Target, the lipid A acyltransferase PagP from Enterobacteriaceae: MTVFQKLGVIFIFLAPLVSNTATAAKLLDHIDAGYTTLRDNVVETWDNPQHYDLYVPVITWHARYAYDHDKAKSYNERPWGAGFGQSRWDDKGNWHSLYLMAFKDSFNKWEPIAGYGWEATWRPLEDDKFHAGLGYTVGVTARDNWHYIPVPVLLPMASIGYGPANFQMTYIPGTYGNGNVYFAWLRFQF

Starting design, a 63-residue minibinder: DEESEERDRRTIRKLSVLQDRLAEVRKNGGDPEVEDRIAKRMLDVIADYLFYVYQEFYSNNFI

This is the structural model for those sequences.
Amino acid sequence: MTVFQKLGVIFIFLAPLVSNTATAAKLLDHIDAGYTTLRDNVVETWDNPQHYDLYVPVITWHARYAYDHDKAKSYNERPWGAGFGQSRWDDKGNWHSLYLMAFKDSFNKWEPIAGYGWEATWRPLEDDKFHAGLGYTVGVTARDNWHYIPVPVLLPMASIGYGPANFQMTYIPGTYGNGNVYFAWLRFQF
Amino acid sequence: DEESEERDRRTIRKLSVLQDRLAEVRKNGGDPEVEDRIAKRMLDVIADYLFYVYQEFYSNNFI
């Protein structure tokens, strides 16, 4: 079956279920709350940025526990490219961003990505310069091997930073020989 | 591929059985707790299948 046919199967069973059960009403409320929160955070970051950020890709690592060692060595693990974004620190000290990046993927082909990033941020030291974050990014990317058809992504994200300098990463989940990739960049706040 | 099509058929059969079971419960008096249990099971099967579809697409296109 095609991807569209598989999504059609999901709709055929989900739509009547959602329409006819109290369980579905609770699910819709949670989805609506989550979407509203995301939309409001995106709009606030778009309208009221505090900073601009430069993104510099540095590492791609194909997890050796999920790949044949020879196959992992064949992939590009030294990405290059650049990204730019706007960001803010909210009233709780958490990080919000809108970004655009282009980088060399595992096959050494250009991959553009644009999205929203959020991290819950901890500042364990008294001077508040050192910070660590954990969160997610949601966005759209495209790759040469898909003829640059846009695809949505939702990925976990983590960072450590000192003042304006940050080392930030994502993990791309998968199965043996597919995914299980760590991608990391430096991020400089202005 | 054969694994993907088998997964598709299994999911459709499982959801069809649960949907028929839900219809039977509603016909026979409509116990809200039983209906809720079946609906939750159907949502779990749908969520697992959606994750599988995303993972299959993602894995084939993100190495």

The binder has two helices and a short tail. Its helices lie against a largely hydrophobic stretch near PagP's N-terminus, where target Ile10, Phe13, Leu14 and Leu17 are flanked by Lys6 and Thr23. The end of helix 2 and the tail reach a second patch, on the target's strands and loops around Arg143, Trp146 and Ile172. All structures and binding effects here are computed, and none has been tested in the laboratory.

Each round alters the incumbent, the best design so far. Substitutions always refer to the binder and carry forward only when the variant outranks the incumbent.

Round 1 tests p.Leu15Phe + p.Gln19Met in helix 1, where both original residues rest against target Phe13. The pair is predicted to impair binding. The variant cannot be placed reliably on PagP, so any reason is conjecture, though a larger ring at position 15 may crowd the target's own.

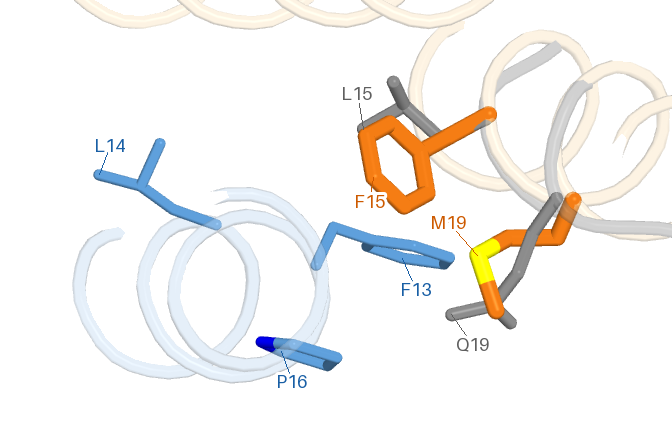
p.Leu15Phe + p.Gln19Met overlaid on the incumbent's pose, with old side chains in gray, new ones in orange, and target Phe13, Leu14 and Pro16 in blue. Here and below, any dashes link polar atoms that lie close in one sampled model; the text goes by what most predictions agree on, which may be fewer bonds.

Round 2 makes p.Tyr49Met + p.Asn61Asp in helix 2. Tyr49 lies against target Lys6 and Ile10, while Asn61 touches and hydrogen-bonds to target Trp146. Predicted binding is reduced. No dependable pose emerges, and the cost could come from losing the aromatic ring, from replacing a neutral amide with a charge, or both.

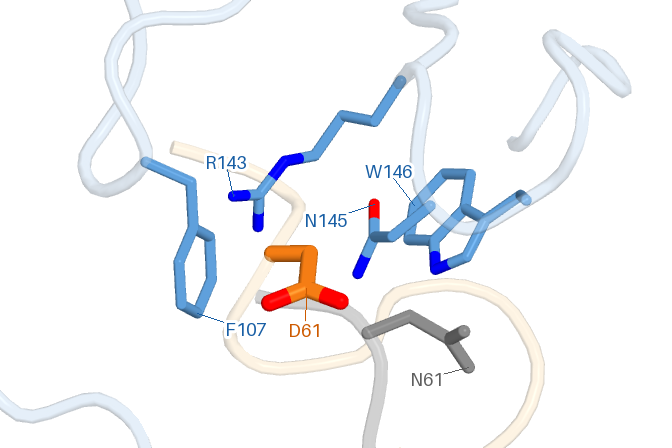
p.Asn61Asp overlaid on the incumbent's pose, near target Phe107, Arg143, Asn145 and Trp146.

Round 3 tries p.Ile46Trp + p.Phe62Asp. Ile46, midway along helix 2, meets target Phe13 and Leu14, and Phe62 in the tail meets target Trp146. The change is predicted to be harmless, but without a gain it is not kept. The binder shifts, and Trp46 spans target Ile10, Phe13, Leu14 and Leu17, hydrogen-bonding to the Ile10 backbone. Asp62 finds no lasting partner, so a gain at one site may offset a loss at the other.

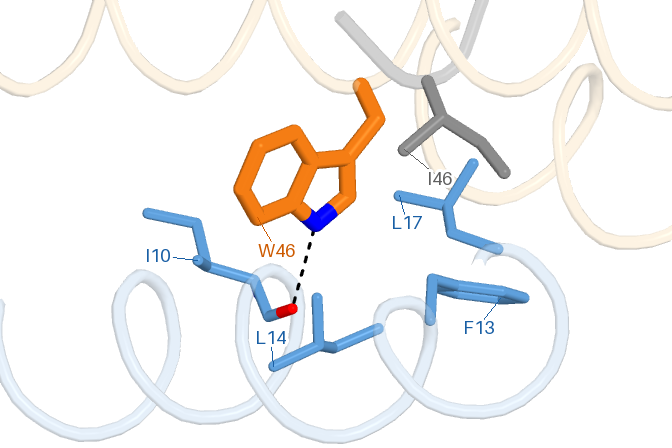
p.Ile46Trp with target Ile10, Phe13, Leu14 and Leu17.

Round 4 introduces p.Ser16Thr + p.Gln55Val. Ser16 in helix 1 only grazes target Phe13, and Gln55 in helix 2 only grazes target Pro173, Gly174 and Thr175. The pair is predicted to improve binding, and the variant becomes the incumbent. Thr16 remains peripheral, but Val55 settles against target Pro173 and Gly174. Nearby, binder Tyr54 reaches target Pro173, and binder Tyr58 trades contact with target Ile172 for a hydrogen bond to the Pro152 backbone. A compact nonpolar side chain plausibly suits this proline and glycine surface, although neither substitution is tested alone.

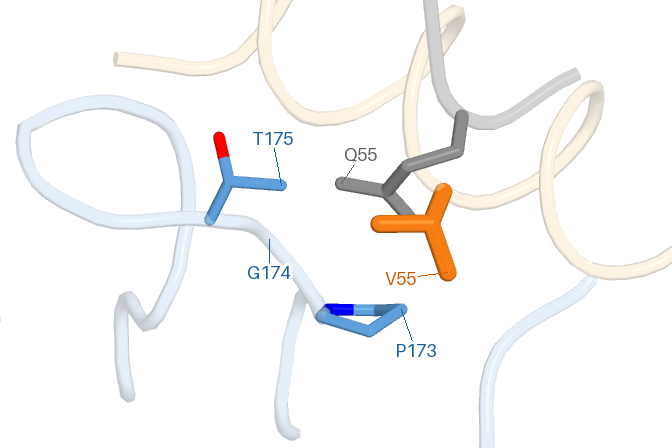
p.Gln55Val with target Pro173, Gly174 and Thr175.

Round 5 tests p.Lys40Asn + p.Ser59His in helix 2. Lys40 touches target Thr23, while Ser59 fits against target Gly174 and Asn178 and hydrogen-bonds to the Thr175 backbone. This is predicted to be very harmful. The complex is too uncertain to interpret, but histidine may be too bulky for the loop that accommodates serine.

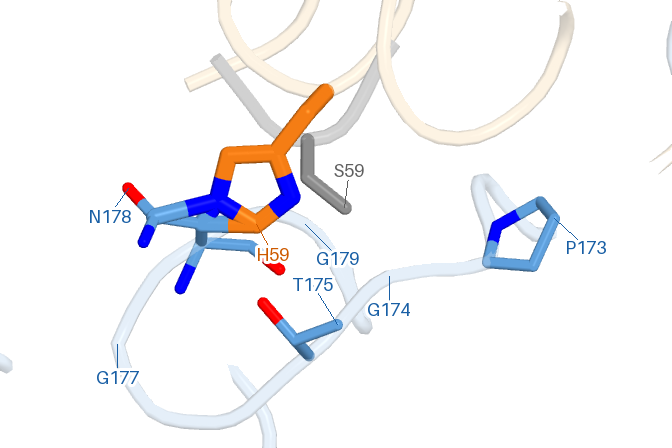
p.Ser59His beside the target loop containing Gly174, Thr175 and Asn178.

Round 6 makes p.Asp36Ala + p.Leu50Lys, also in helix 2. Asp36 hydrogen-bonds to the side chain and backbone of target Thr23, and Leu50 covers target Ile10. Predicted binding is sharply reduced, with no trustworthy pose. Either change could be responsible, since alanine cannot make those side-chain bonds and lysine brings a charge to a hydrophobic contact.

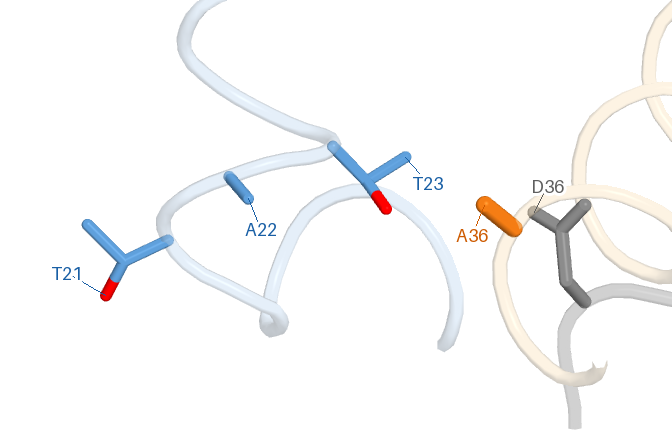
p.Asp36Ala with target Thr21, Ala22 and Thr23.

Round 7 tries p.Tyr49Arg + p.Phe62Ser. Tyr49 still lies on target Lys6 and Ile10, while Phe62 now contacts target Thr141, Arg143, Trp146, Val151 and Ile172. The variant is far inferior by the score. Arg49 puts a positive charge beside target Lys6, and Ser62 offers only a backbone hydrogen bond to target Arg143. Repulsion and lost packing may both contribute. Aspartate at position 62 is tolerated in round 3, but there it replaces a less engaged ring.

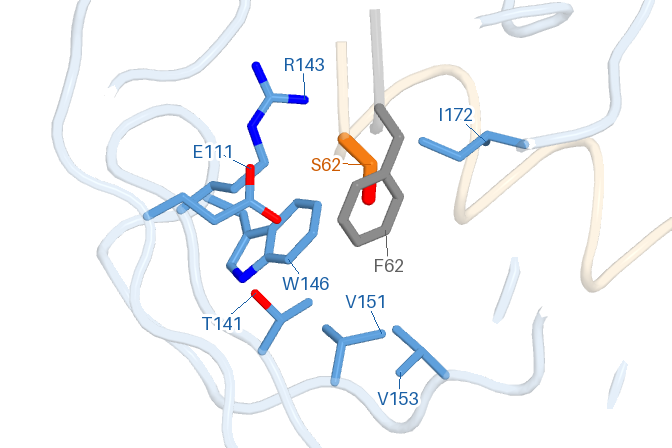
p.Phe62Ser with target Thr141, Arg143, Trp146, Val151 and Ile172.

Round 8 combines p.Asp36His + p.Phe57His + p.Asn61Leu along helix 2. Asp36 bonds to target Thr23, Phe57 touches target Val3 and Val151, and Asn61 bonds to target Trp146 and, through its backbone, Arg143. The set is predicted to impair binding severely. Without a credible pose the causes cannot be separated, though a more polar ring at position 57 may suit the valines poorly.

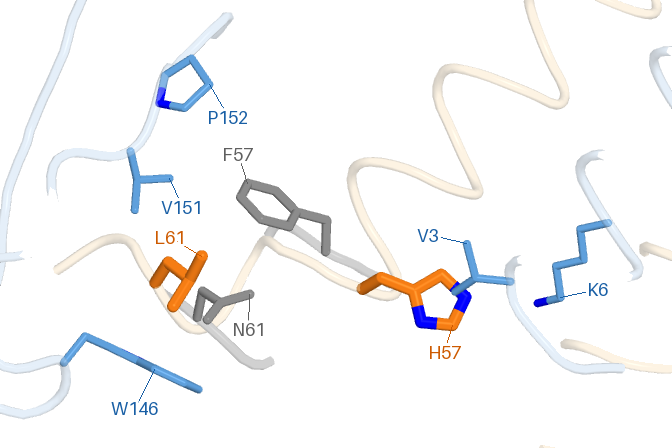
p.Phe57His + p.Asn61Leu with target Val3, Lys6, Trp146, Val151 and Pro152.

Round 9 introduces p.Ile46Leu + p.Ile63Asn. Ile46 contacts target Phe13 and Leu14. The terminal Ile63 rests on target Tyr75 and Phe107, with its backbone bonded to target Ser106 and Arg143. Predicted binding is improved, and both substitutions carry forward. Leu46 additionally reaches target Ile10, while Asn63 hydrogen-bonds to target Tyr75 and gives up Phe107 and Arg143. Leucine's different branching may fit the target helix better, and an amide may suit the tyrosine's hydroxyl.

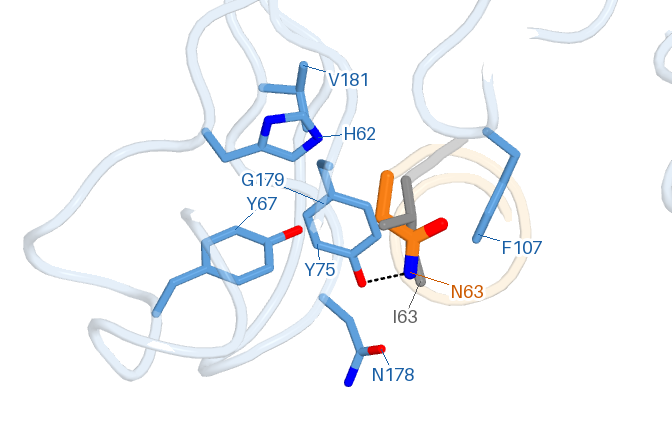
p.Ile63Asn with target Tyr67, Tyr75, Phe107 and Asn178.

Round 10 tests p.Arg41Ala + p.Tyr58Ile in helix 2. Arg41 has no regular partner on PagP. Tyr58 hydrogen-bonds to the backbone of target Pro152 and Leu154 and lies against Leu155, Ile172 and Pro173. Predicted binding is essentially unchanged, and the incumbent stays. Ile58 only skims the patch, while binder Val55 and Phe62 gain contacts with target Pro173 and Val153, respectively. The contacts do not fully explain why losing the tyrosine costs so little.

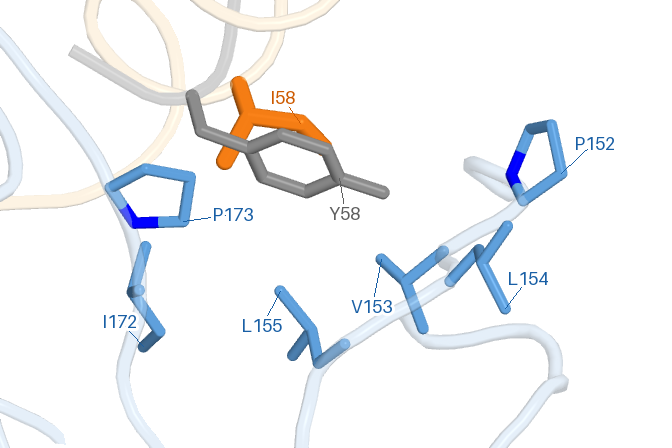
p.Tyr58Ile with target Pro152, Leu154, Leu155, Ile172 and Pro173.

Round 11 makes p.Leu15Val + p.Leu22Phe in helix 1, where Leu15 touches target Phe13 and Leu22 brushes target Leu17. The pair is predicted to be harmful. Val15 still meets target Phe13, and Phe22 reaches target Thr21, so the contacts offer no clear cause. Valine's weaker preference for helices is one possibility.

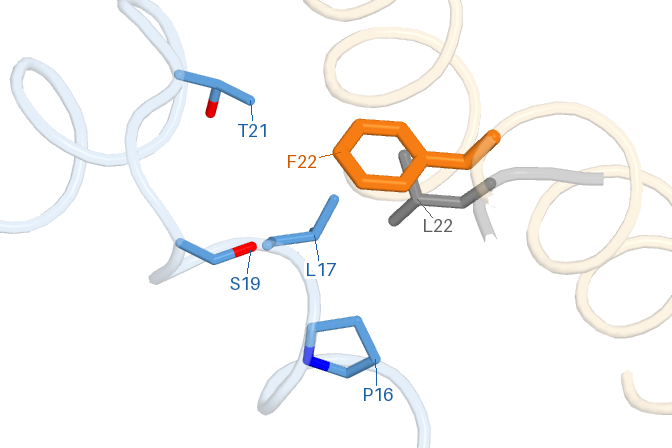
p.Leu22Phe with target Pro16, Leu17, Ser19 and Thr21.

Round 12 tries p.Glu56Ser + p.Tyr58Val in helix 2. Glu56 forms a salt bridge with target Lys6, and Tyr58 occupies the patch around target Pro152 and Ile172. The variant is inferior by the score. Ser56 loses touch with PagP, and Val58 makes only glancing contact. Since round 10 tolerates a similar replacement of Tyr58, the missing salt bridge is the likelier cause.

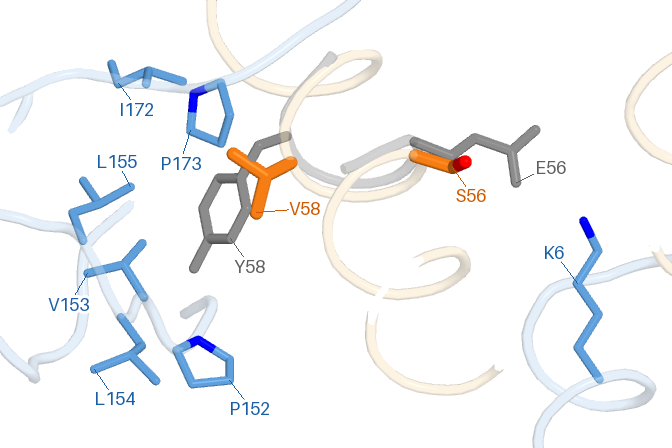
p.Glu56Ser + p.Tyr58Val with target Lys6, Pro152, Leu155, Ile172 and Pro173.

Round 13 combines p.Asp8Gly + p.Thr16Trp + p.Asn61His. Asp8 in helix 1 touches target Met1 and forms another salt bridge with Lys6. Thr16 grazes target Phe13, and Asn61 rests on target Trp146 with its backbone bonded to Arg143. Predicted binding is greatly reduced. Trp16 lies against target Phe13 and His61 adds a backbone bond to target Trp146, but Gly8 loses the salt bridge. That loss, along with glycine's tendency to loosen helices, may outweigh the new contacts.

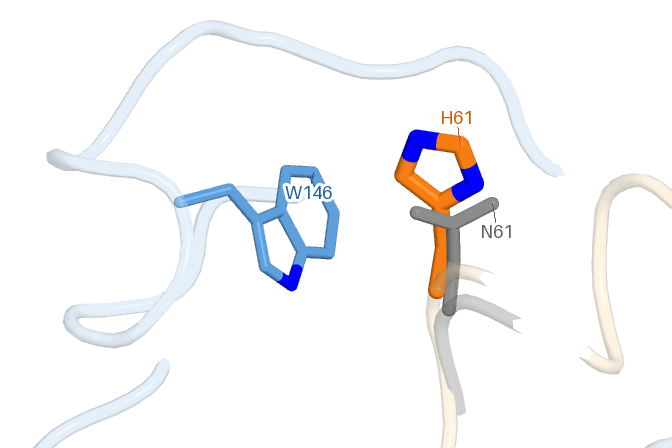
p.Asn61His with target Trp146.

Round 14 introduces p.Glu6Ala + p.Lys40Arg + p.Asn61Val. Binder Glu6 in helix 1 makes no consistent contact, Lys40 now only brushes target Thr23, and Asn61 meets target Arg143 and Trp146. The set is predicted to be helpful and is kept. Ala6 stays off the interface, Arg40 lies against target Thr23, and Val61 touches target Val151 while its backbone bonds to Arg143 and Trp146. His61 makes those backbone bonds too, so a compact hydrophobic fit may matter more, though the credit cannot be divided among the substitutions.

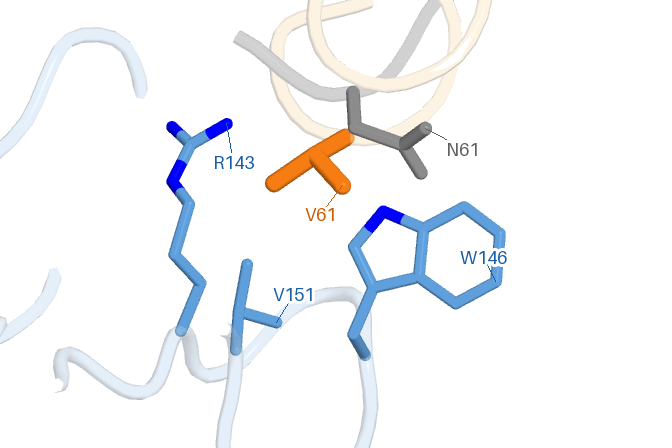
p.Asn61Val with target Arg143, Trp146 and Val151.

Round 15 tests p.Arg26Val + p.Phe62Tyr. Arg26 in helix 1 touches target Asn20 and bonds to its backbone. Phe62 lies on target Arg143 and Ile172 and shares a backbone hydrogen bond with Gly179. The variant is superior by the score and becomes the incumbent. Val26 leaves the interface, while Tyr62 keeps the old contacts and adds a hydrogen bond to target Glu111. The added hydroxyl is the likelier source of the gain, although Val26 could contribute indirectly.

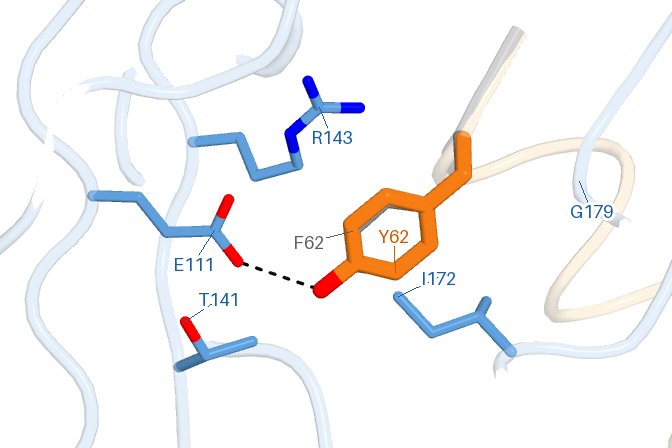
p.Phe62Tyr with target Glu111, Thr141, Arg143, Ile172 and Gly179.

The best design overall is this variant from round 15: DEESEARDRRTIRKLTVLQDRLAEVVKNGGDPEVEDRIARRMLDVLADYLFYVYVEFYSNVYN

It carries p.Glu6Ala + p.Ser16Thr + p.Arg26Val + p.Lys40Arg + p.Ile46Leu + p.Gln55Val + p.Asn61Val + p.Phe62Tyr + p.Ile63Asn. Predicted binding is greatly improved over the start, and the interface is modelled with confidence.

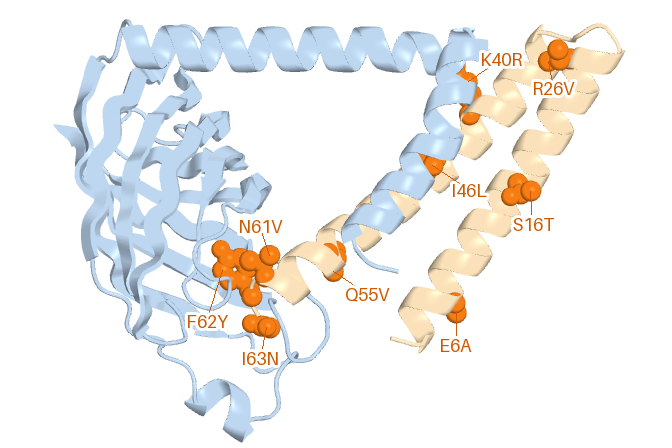
The whole final complex, with PagP in pale blue, the binder in pale orange, and side chains that differ from the start as orange spheres.

Along PagP's N-terminal stretch, the predictions favor a hydrophobic binder face, with Ile12, Leu15, Met42, Leu43, Leu46, Tyr49 and Leu50 covering the target from Val9 to Leu17. Polar partners bracket that face: acidic binder residues at 8 and 56 pair with target Lys6, while binder Asp36 and Arg40 meet target Thr23.

At the strands and loops, they favor phenylalanine at binder position 57, compact nonpolar side chains at 55 and 61, a small hydrogen-bonding residue at 59, and an amide at 63. Tyrosine at 62 supplies both a ring for packing and a hydroxyl for target Glu111. Binder Tyr58 is well connected but appears replaceable, and the contact made by Arg26 seems dispensable.

The predictions argue against a positive charge near target Lys6 or Ile10, removal of the salt bridges, glycine within helix 1, and bulk at binder position 59. Because every round changes several residues together, each of these preferences remains an inference.